The target is a DUF3224 domain-containing protein from Saccharothrix, possibly a single domain of it: MGTQAKSDFEILTWDQDALPGADGGVMATRTTSRHRLSGDIEGEAVAELLMAHAGETYAGIMGMFRVTGSIAGRSGTFVLRNNAVFESGAVRGEVSVVPGSATGELAGLSGDGEYRSEGTRAGVITLDYDLG

The starting binder is an antibody Fv: VH: EVQLQESGPSLVKPSQTLSLTCSVTGDFISLLEWSWIRKFPGNKLEYMGYISSGGGTYYHPSLKSRISITRDTSKNQYYLQLNSVTTEDTATYYCARNFLDYWGQGTSVTVSS VL: DIVLTQSPATLSVTPGDSVSLSCRASQSVEDLLHWYQQKSHESPRLLIKYATELLSGIPSRFSGSGSGTDFTLSINSVETEDFGMYFCQQGYEEIFTFGGGTKLEIK

Computed backbone of the complex, before any changes:
């Protein structure tokens, strides 16, 4: 049982490339994206995402967020594993802290969370976390 | 290669609605966000808004009461509607991909009696 | 809105000269500052993103520097194809804003 952190995020950049072998099949892309985090988590996240676009209403999304900043005033870095879907104008994602990835005052961080966005650059993330 | 082309009337009367089309080739509009920008006489650029990959929209607050951005993914086109135009809306209008990495060639629109 | 002020408004130079164009932001935009070139009767062309990152296919005589509020586009040894308008744009806020432009013209 841990503490919940809640933050807003905002997409700042979106650098997307098509993956090889997308011809005639489901389009796949690789994206690097920078996000601003405000709230209980303060800082920046760099997303590295792979996406499979199944038409215009569905995409499967996987990758990671590399976070630099603080949780409730404790500074460090950590990595979130990301598994998400885009469906009908909304994004819903599940995240978990990669074990052993946290540094600084966040060393030993564990947790699981979720995020969502309603078709703009902005969204909300929550993380239920523990500092061991 | 991605190409964007604006089309629509070059002359619109005050109080009417300006309607523009952006036709996109070489990319699918459902996969990225797409923007409208205008350049006034005197080279001032104004970001007007975007439509996201999911169809959600964001508009510049000064335009929010009269702007609409929509799309038709089956035609790979997205649209600008600007209601109740005045001579102050005279500008060259551009469509642009994503975070403005590719732009159309622009279409000049004059609002005049 | 974040105001971007470009100076000078006009630069008159001879091919071979080196020039610097200034863009100042009314508040910090971190490195989220981008530079465009627009030649007569052409669409804007992204030259530099994130203050310093030169896009593929842009000649190495172009470079960008700065962060926060003060940014510079430099052209080392101007060529005849470089004349035109140059704009900066901030991507720090959801409402993007542009500078007023610098016209680079032949002396």
């Amino acid at each position: 049982m841990g503490t919940q952190a809640k933050s807003d995020f905002e997409i700042l950049t979106w650098d997307q490339d098509a993956l090889p072998g997308a011809d005639g099949g489901v389009m796949a892309t690789r994206t690097t994206s920078r996000h601003r985090l405000s709230g209980d988590i303060e800082g920046e996240a760099v997303a590295e995402l792979l996406m499979a676009h199944a038409g215009e209403t569905y995409a499967g999304i996987m990758g990671m967020f590399r976070v630099t900043g603080s949780i409730a005033g404790r500074s460090g870095t950590f990595v979130l594993r990301n598994n998400a879907v885009f469906e009908s104008g909304a994004v819903r994602g599940e995240v978990s802290v990669v074990p052993g990835s946290a540094t600084g005052e966040l060393a030993g961080l564990s947790g699981d969370g979720e995020y969502r966005s309603e078709g703009t650059r902005a969204g909300v993330i929550t993380l239920d976390y523990d500092l061991g | 290669e991605v190409q964007l082309q604006e089309s629509g009337p070059s002359l619109v009367k005050p109080s009417q609605t300006l309607s523009l089309t952006c036709s996109v080739t070489g990319d699918f509009i459902s996969l990225l966000e797409w923007s409208w920008i205008r350049k006034f006489p005197g080279n001032k650029l104004e970001y007007m808004g975007y439509i996201s990959s999911g169809g959600g929209t964001y508009y510049h607050p000064s335009l929010k009461s009269r702007i609409s951005i929509t799309r038709d993914t089956s035609k790979n086109q997205y649209y600008l509607q600007l209601n109740s135009v005045t001579t102050e809306d005279t500008a060259t209008y551009y469509c642009a991909r994503n975070f403005l990495d590719y732009w159309g060639q622009g279409t000049s629109v004059t609002v005049s009696s | 809105d974040i105001v971007l002020t470009q100076s000078p408004a006009t630069l008159s130079v001879t091919p071979g000269d080196s020039v610097s164009l200034s863009c100042r932001a009314s508040q910090s935009v971190e490195d989220l500052l981008h530079w465009y070139q627009q030649k007569s009767h052409e669409s804007p062309r992204l030259l530099i993103k994130y203050a310093t990152e030169l896009l593929s296919g842009i000649p190495s005589r172009f470079s960008g520097s700065g962060s926060g509020t003060d940014f510079t586009l430099s052209i080392n040894s101007v060529e005849t194809e470089d004349f035109g308008m140059y704009f900066c744009q901030q991507g720090y806020e959801e409402i993007f804003t542009f500078g007023g432009g610098t016209k680079l013209e032949i002396k």

Numbering runs sequentially along each chain; binder residues are marked VH or VL, and unmarked residues belong to the target. The site includes the strand from I11 to Q16, the nearby R34 and R36, a patch formed by H53 to A59 with F86, and the loop from E118 to R121. All structures and binding outcomes here are computed predictions, not measurements. Each round adds mutations to the reference, the best design so far.

In the first round, VL E94H+F96W leaves predicted binding about the same. VL H94 gives up a backbone hydrogen bond with R121 and only grazes E10 and R121, while VL W96 rests against R121 as the phenylalanine did. The starting design remains the reference.

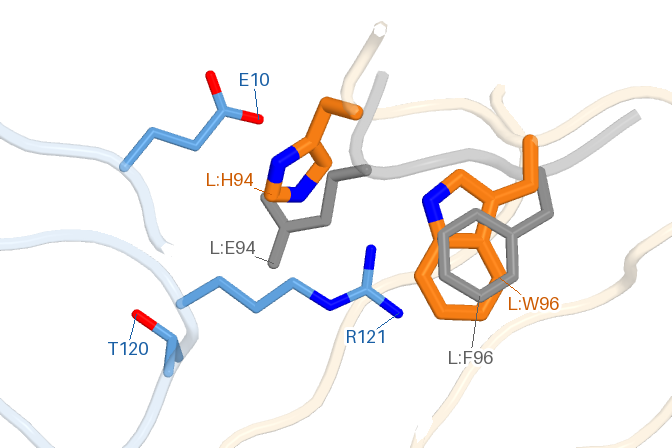
VL E94H+F96W beside E10, T120 and R121, with old side chains gray, new ones orange and target residues blue. Each close-up shows one of several predicted models, with close polar atoms joined by dashes; some don't hold up in repeat predictions, and the text doesn't count them.

With VH F28Y+L31F, the modelled interface improves. In CDR-H1, VH L31 lay against H53, whereas the phenylalanine also covers E56 to A59 and F86. VH Y28 settles against E56, and VL E30 gains a salt bridge to R36. A broad ring plausibly fills this partly aromatic patch better than leucine, though the mutations are not tested apart. Both enter the reference.

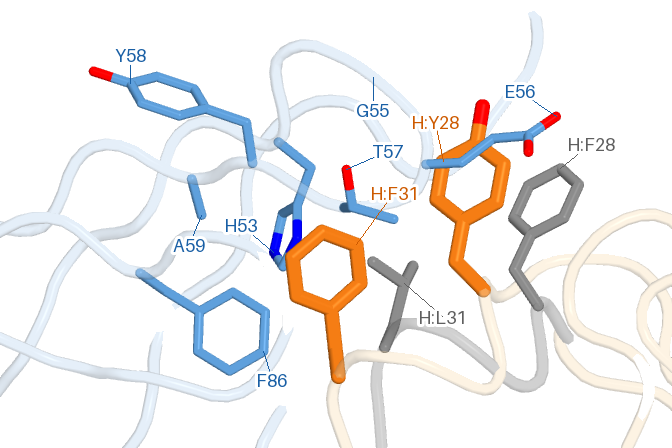
VH F28Y+L31F with H53, G55 to A59 and F86.

Predicted binding is much weaker after VH S53V with VL L32D. The valine adds contact with G89 and G119, but VL D32 loses the leucine's light touch on T13 and R34. Hydrogen bonds from VH N98 to W14 and VL Y50 to D15 disappear, as does the new salt bridge. An unpartnered carboxylate near the interface may be costly.

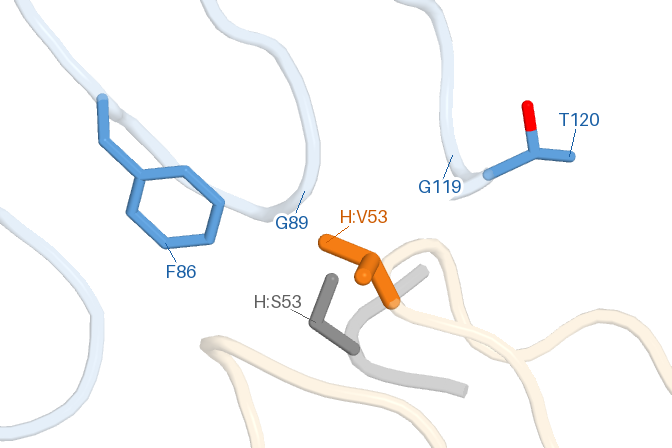
VH S53V with F86, G89, G119 and T120.

VH S53P+G56S+F99Y improves the modelled interface greatly. In CDR-H2, the proline extends the serine's contact with F86 to G119, and VH S56 brushes T120. In CDR-H3, VH Y99 lets go of L12 and T13, stays against W14 and R121, and adds a hydrogen bond to R121. A stiffer loop and the new polar bond could each contribute. This design becomes the reference.

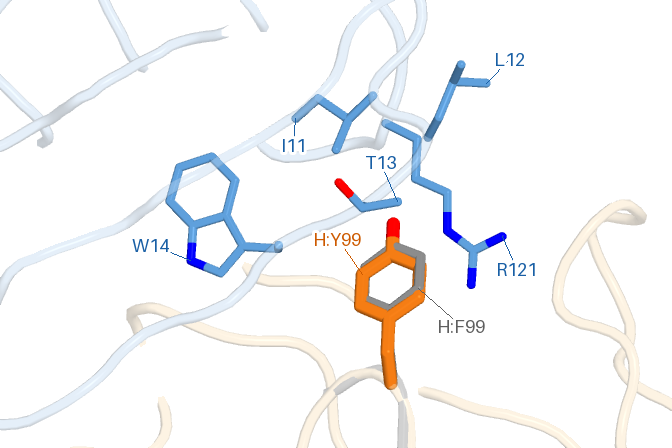
VH F99Y with I11 to W14 and R121.

The modelled interface deteriorates sharply with VH E33D+Y50Q. The salt bridge and hydrogen bond to R121 both survive, but neither smaller side chain nestles against the arginine, and VH S52 loses its bond to the G119 backbone. R121 seems to need close enclosure as well as polar partners.

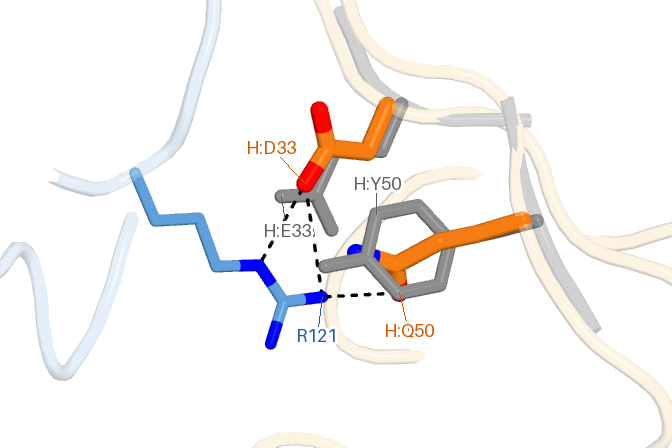
VH E33D+Y50Q around R121.

VH L32F+P53A+D101Y makes predicted binding far weaker. VH F32 meets W14 and Q16 just as leucine did, and VH Y101 gains a hydrogen bond to D15. However, alanine lacks the proline's contact with G119, VH Y28 leaves M27 and H53, and VH S30 leaves T57. The larger ring at VH 32 may displace CDR-H1.

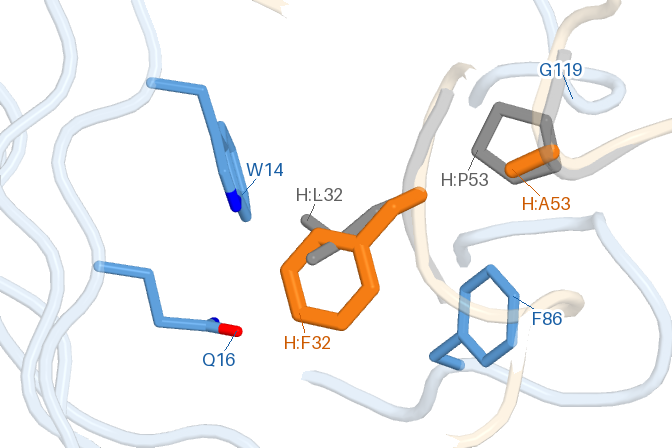
VH L32F+P53A with W14, Q16, F86 and G119.

A large loss of predicted binding also follows VH Y28F+R97F. Where the tyrosine lay against M27, H53 and E56, VH F28 merely skims E56. VH F97 cannot replace the arginine's hydrogen bond to the Q16 backbone, and VH F31 slips off E56 and T57. Both mutations remove polar groups, and either could be responsible.

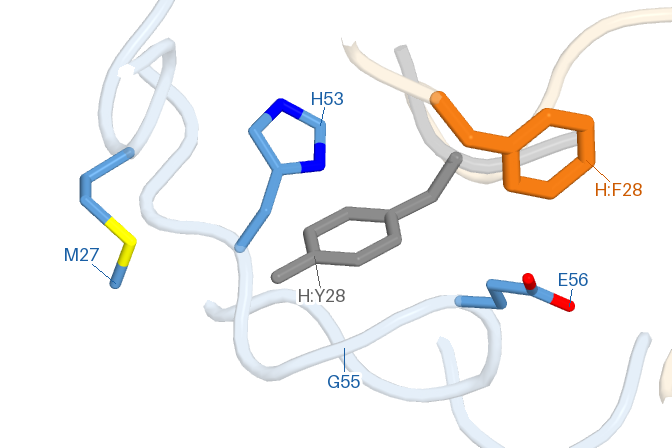
VH Y28F with M27, H53, G55 and E56.

Predicted binding is stronger with VH Y99R and VL E53T. The arginine trades the tyrosine's W14 contact and R121 hydrogen bond for bonds to the backbone of I11 and L12, a natural pairing of guanidinium with strand carbonyls. It still lies against R121 despite their like charges, perhaps helped by a new salt bridge from VL E94 to R121. VL 53 makes no lasting contact before or after. Both mutations join the reference.

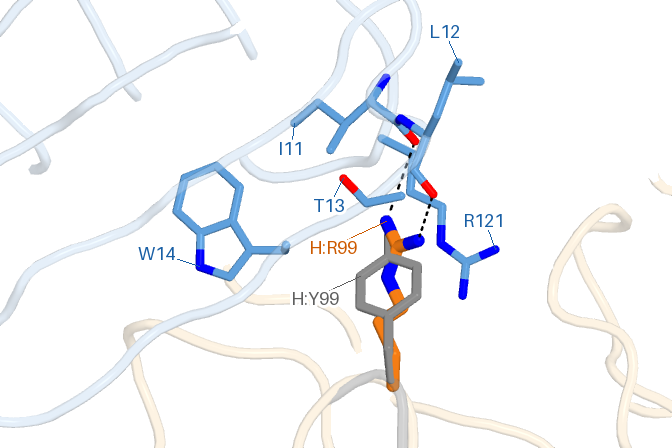
VH Y99R with I11 to W14 and R121.

With VH F31R+N98L, the modelled interface deteriorates severely. VH R31 exchanges the ring's broad coverage for a hydrogen bond to the G55 backbone. VH L98 touches R121 but loses the asparagine's bond to the W14 backbone. The new contacts apparently cannot repay these losses.

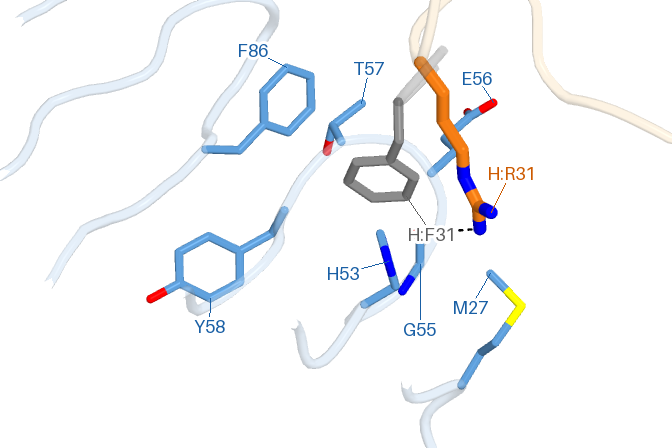
VH F31R with M27, H53, G55 to Y58 and F86.

VH L32V+G54S+N98Q leaves predicted binding much weaker. The shorter valine hardly reaches Q16. VH S54 touches G119 without the glycine's main-chain hydrogen bond, and VH Q98 leans on W14 without bonding to its backbone. Such bonds depend on precise geometry, which even conservative mutations can upset.

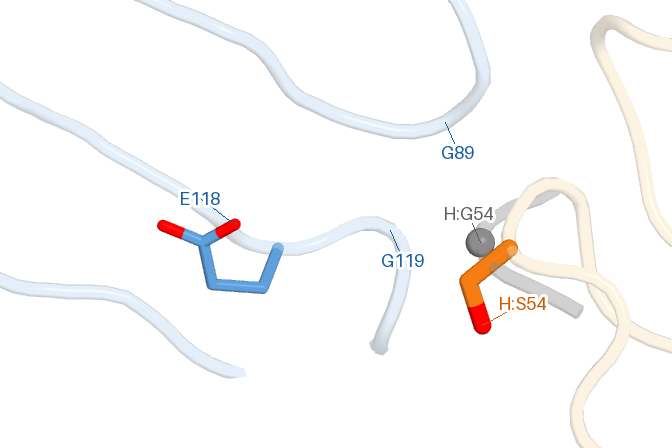
VH G54S with G89, E118 and G119.

VL L32T+F96S causes a steep deterioration of the modelled interface. Neither small polar residue keeps a stable hold on the target. R121 loses the ring of VL F96 along with both the hydrogen bond and the salt bridge from VL E94, again suggesting that it favors being enclosed.

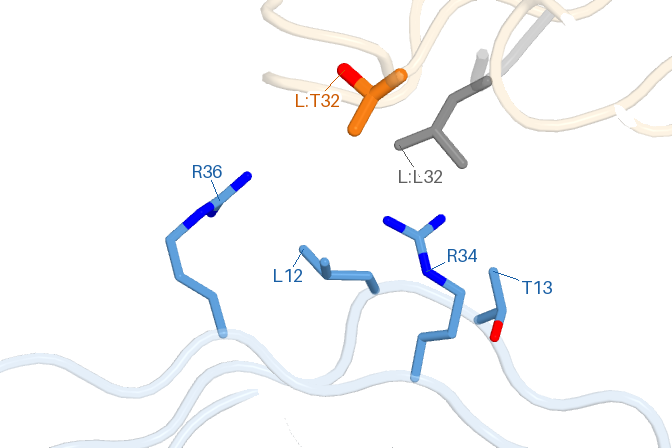
VL L32T with L12, T13, R34 and R36.

For VH L32I+G54N+R99N, predicted binding is weaker. VH I32 shifts from Q16 to W14, while VH N54 keeps the G119 bond and adds one to the E118 backbone. VH N99 bonds to the W14 backbone but abandons I11, L12 and R121. With the bonds from VH S52 and VL E94 also gone, the losses seem to outweigh the gains.

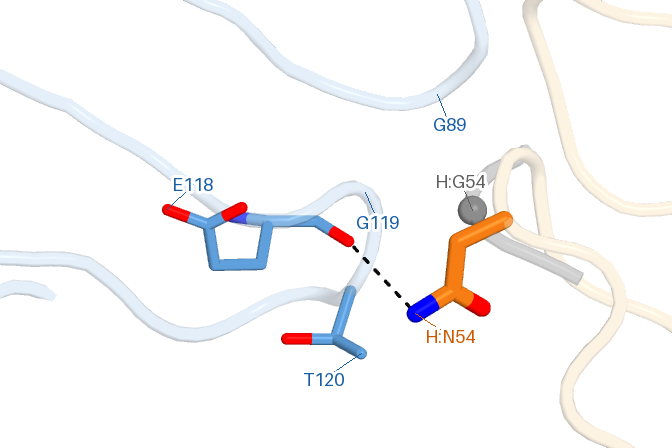
VH G54N with G89 and E118 to T120.

The modelled interface deteriorates markedly under VH N98E+R99F. Both residues swap hydrogen bonds for surface contact, VH E98 with W14 and VH F99 with I11 to W14 and R121. R121 also loses its bond to VH Y50 and its salt bridge to VL E94. Covering this strand appears to be a poor substitute for bonding to its backbone.

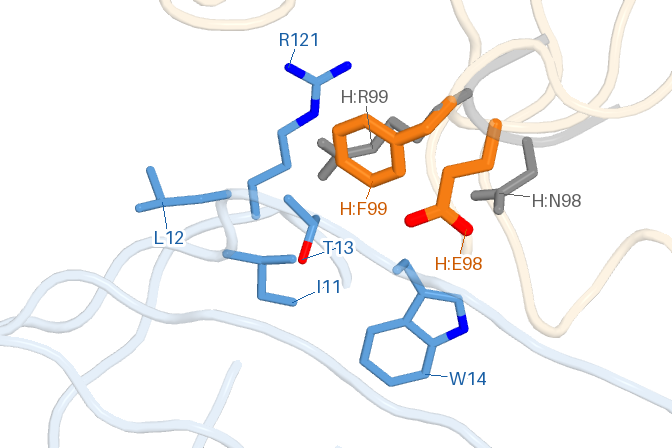
VH N98E+R99F with I11 to W14 and R121.

VH S30L+F31H leaves the modelled interface about as good as before. VH L30 gives up the serine's bond to the E56 backbone but reaches F86 and S88. VH H31 covers less than phenylalanine, yet stays against H53 and F86 and hydrogen-bonds to H53 and the backbone of G55 and E56. A polar ring may thus make up for its smaller size. The reference is unchanged.

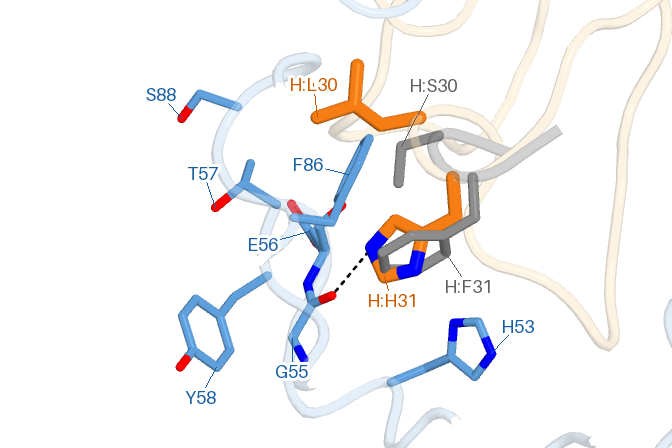
VH S30L+F31H with H53, G55 to Y58, F86 and S88.

Predicted binding holds roughly steady with VL L33F+E94Y. VL 33 stays clear of the target, and VL Y94 rests against R121 in place of the glutamate's salt bridge and hydrogen bond. VH R99 loses its bond to I11. The salt bridge therefore looks replaceable, but the reference stands.

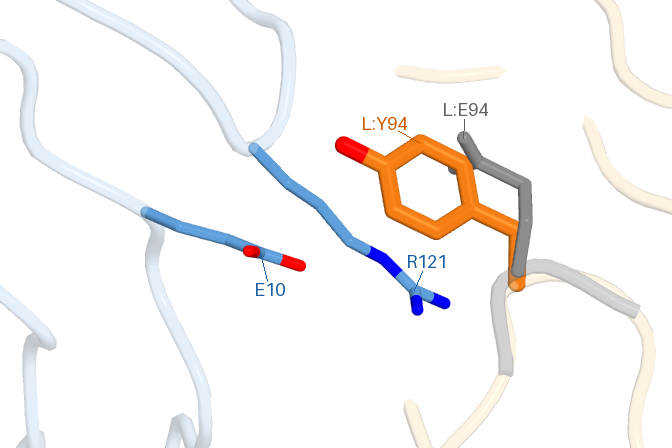
VL E94Y with E10 and R121.

VH F31L+P53S, which restores two starting residues, gives far weaker predicted binding. The leucine keeps H53 and F86 but uncovers E56 to A59, and the serine replaces the proline's close fit against G119 with backbone hydrogen bonds. This supports the value of the two rings, without showing which matters more.

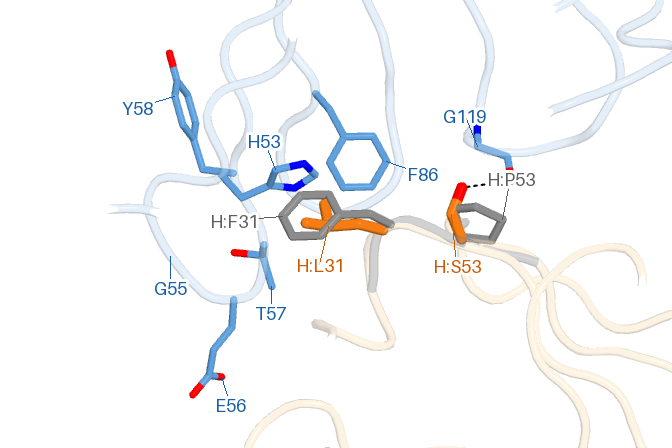
VH F31L+P53S with H53, G55 to Y58, F86 and G119.

The best design is the reference from round eight, carrying VH F28Y+L31F+S53P+G56S+F99R and VL E53T. Its interface is confidently modelled, and its predicted binding is far stronger than at the start: VH: EVQLQESGPSLVKPSQTLSLTCSVTGDYISFLEWSWIRKFPGNKLEYMGYISPGGSTYYHPSLKSRISITRDTSKNQYYLQLNSVTTEDTATYYCARNRLDYWGQGTSVTVSS VL: DIVLTQSPATLSVTPGDSVSLSCRASQSVEDLLHWYQQKSHESPRLLIKYATTLLSGIPSRFSGSGSGTDFTLSINSVETEDFGMYFCQQGYEEIFTFGGGTKLEIK

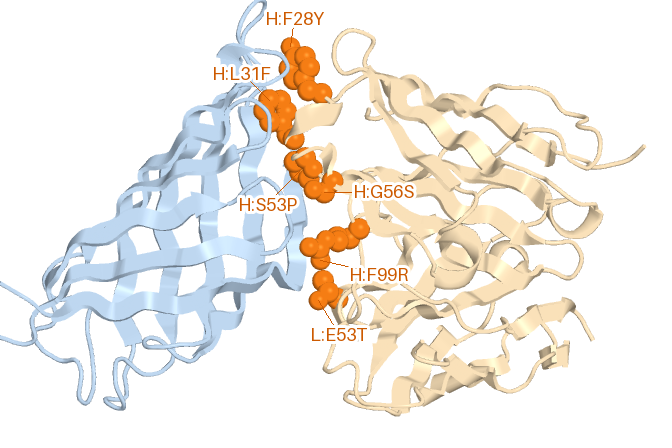
The final complex, with the target pale blue, the binder pale orange and side chains that differ from the start as orange spheres.

The predictions favor an aromatic ring at VH 31 over the patch around H53 and F86, with tyrosine at VH 28 beside it and proline at VH 53 against F86 and G119. Along the I11 to Q16 strand, they favor side chains that hydrogen-bond to the backbone: VH R97, N98 and R99. R121 is best enclosed by the acidic VH E33 and aromatic residues at VH 50 and VL 96, while VL 94 tolerates variation. VL E30, D31 and K49 supply opposite charges to R36, R34 and D15, though none was mutated.

Because the mutations came in groups, these preferences are inferences. The models argue against shrinking the side chains around R121, losing the ring at VH 31 or 53, replacing leucine at VH 32 or VL 32, and trading the strand's backbone hydrogen bonds for surface contact alone.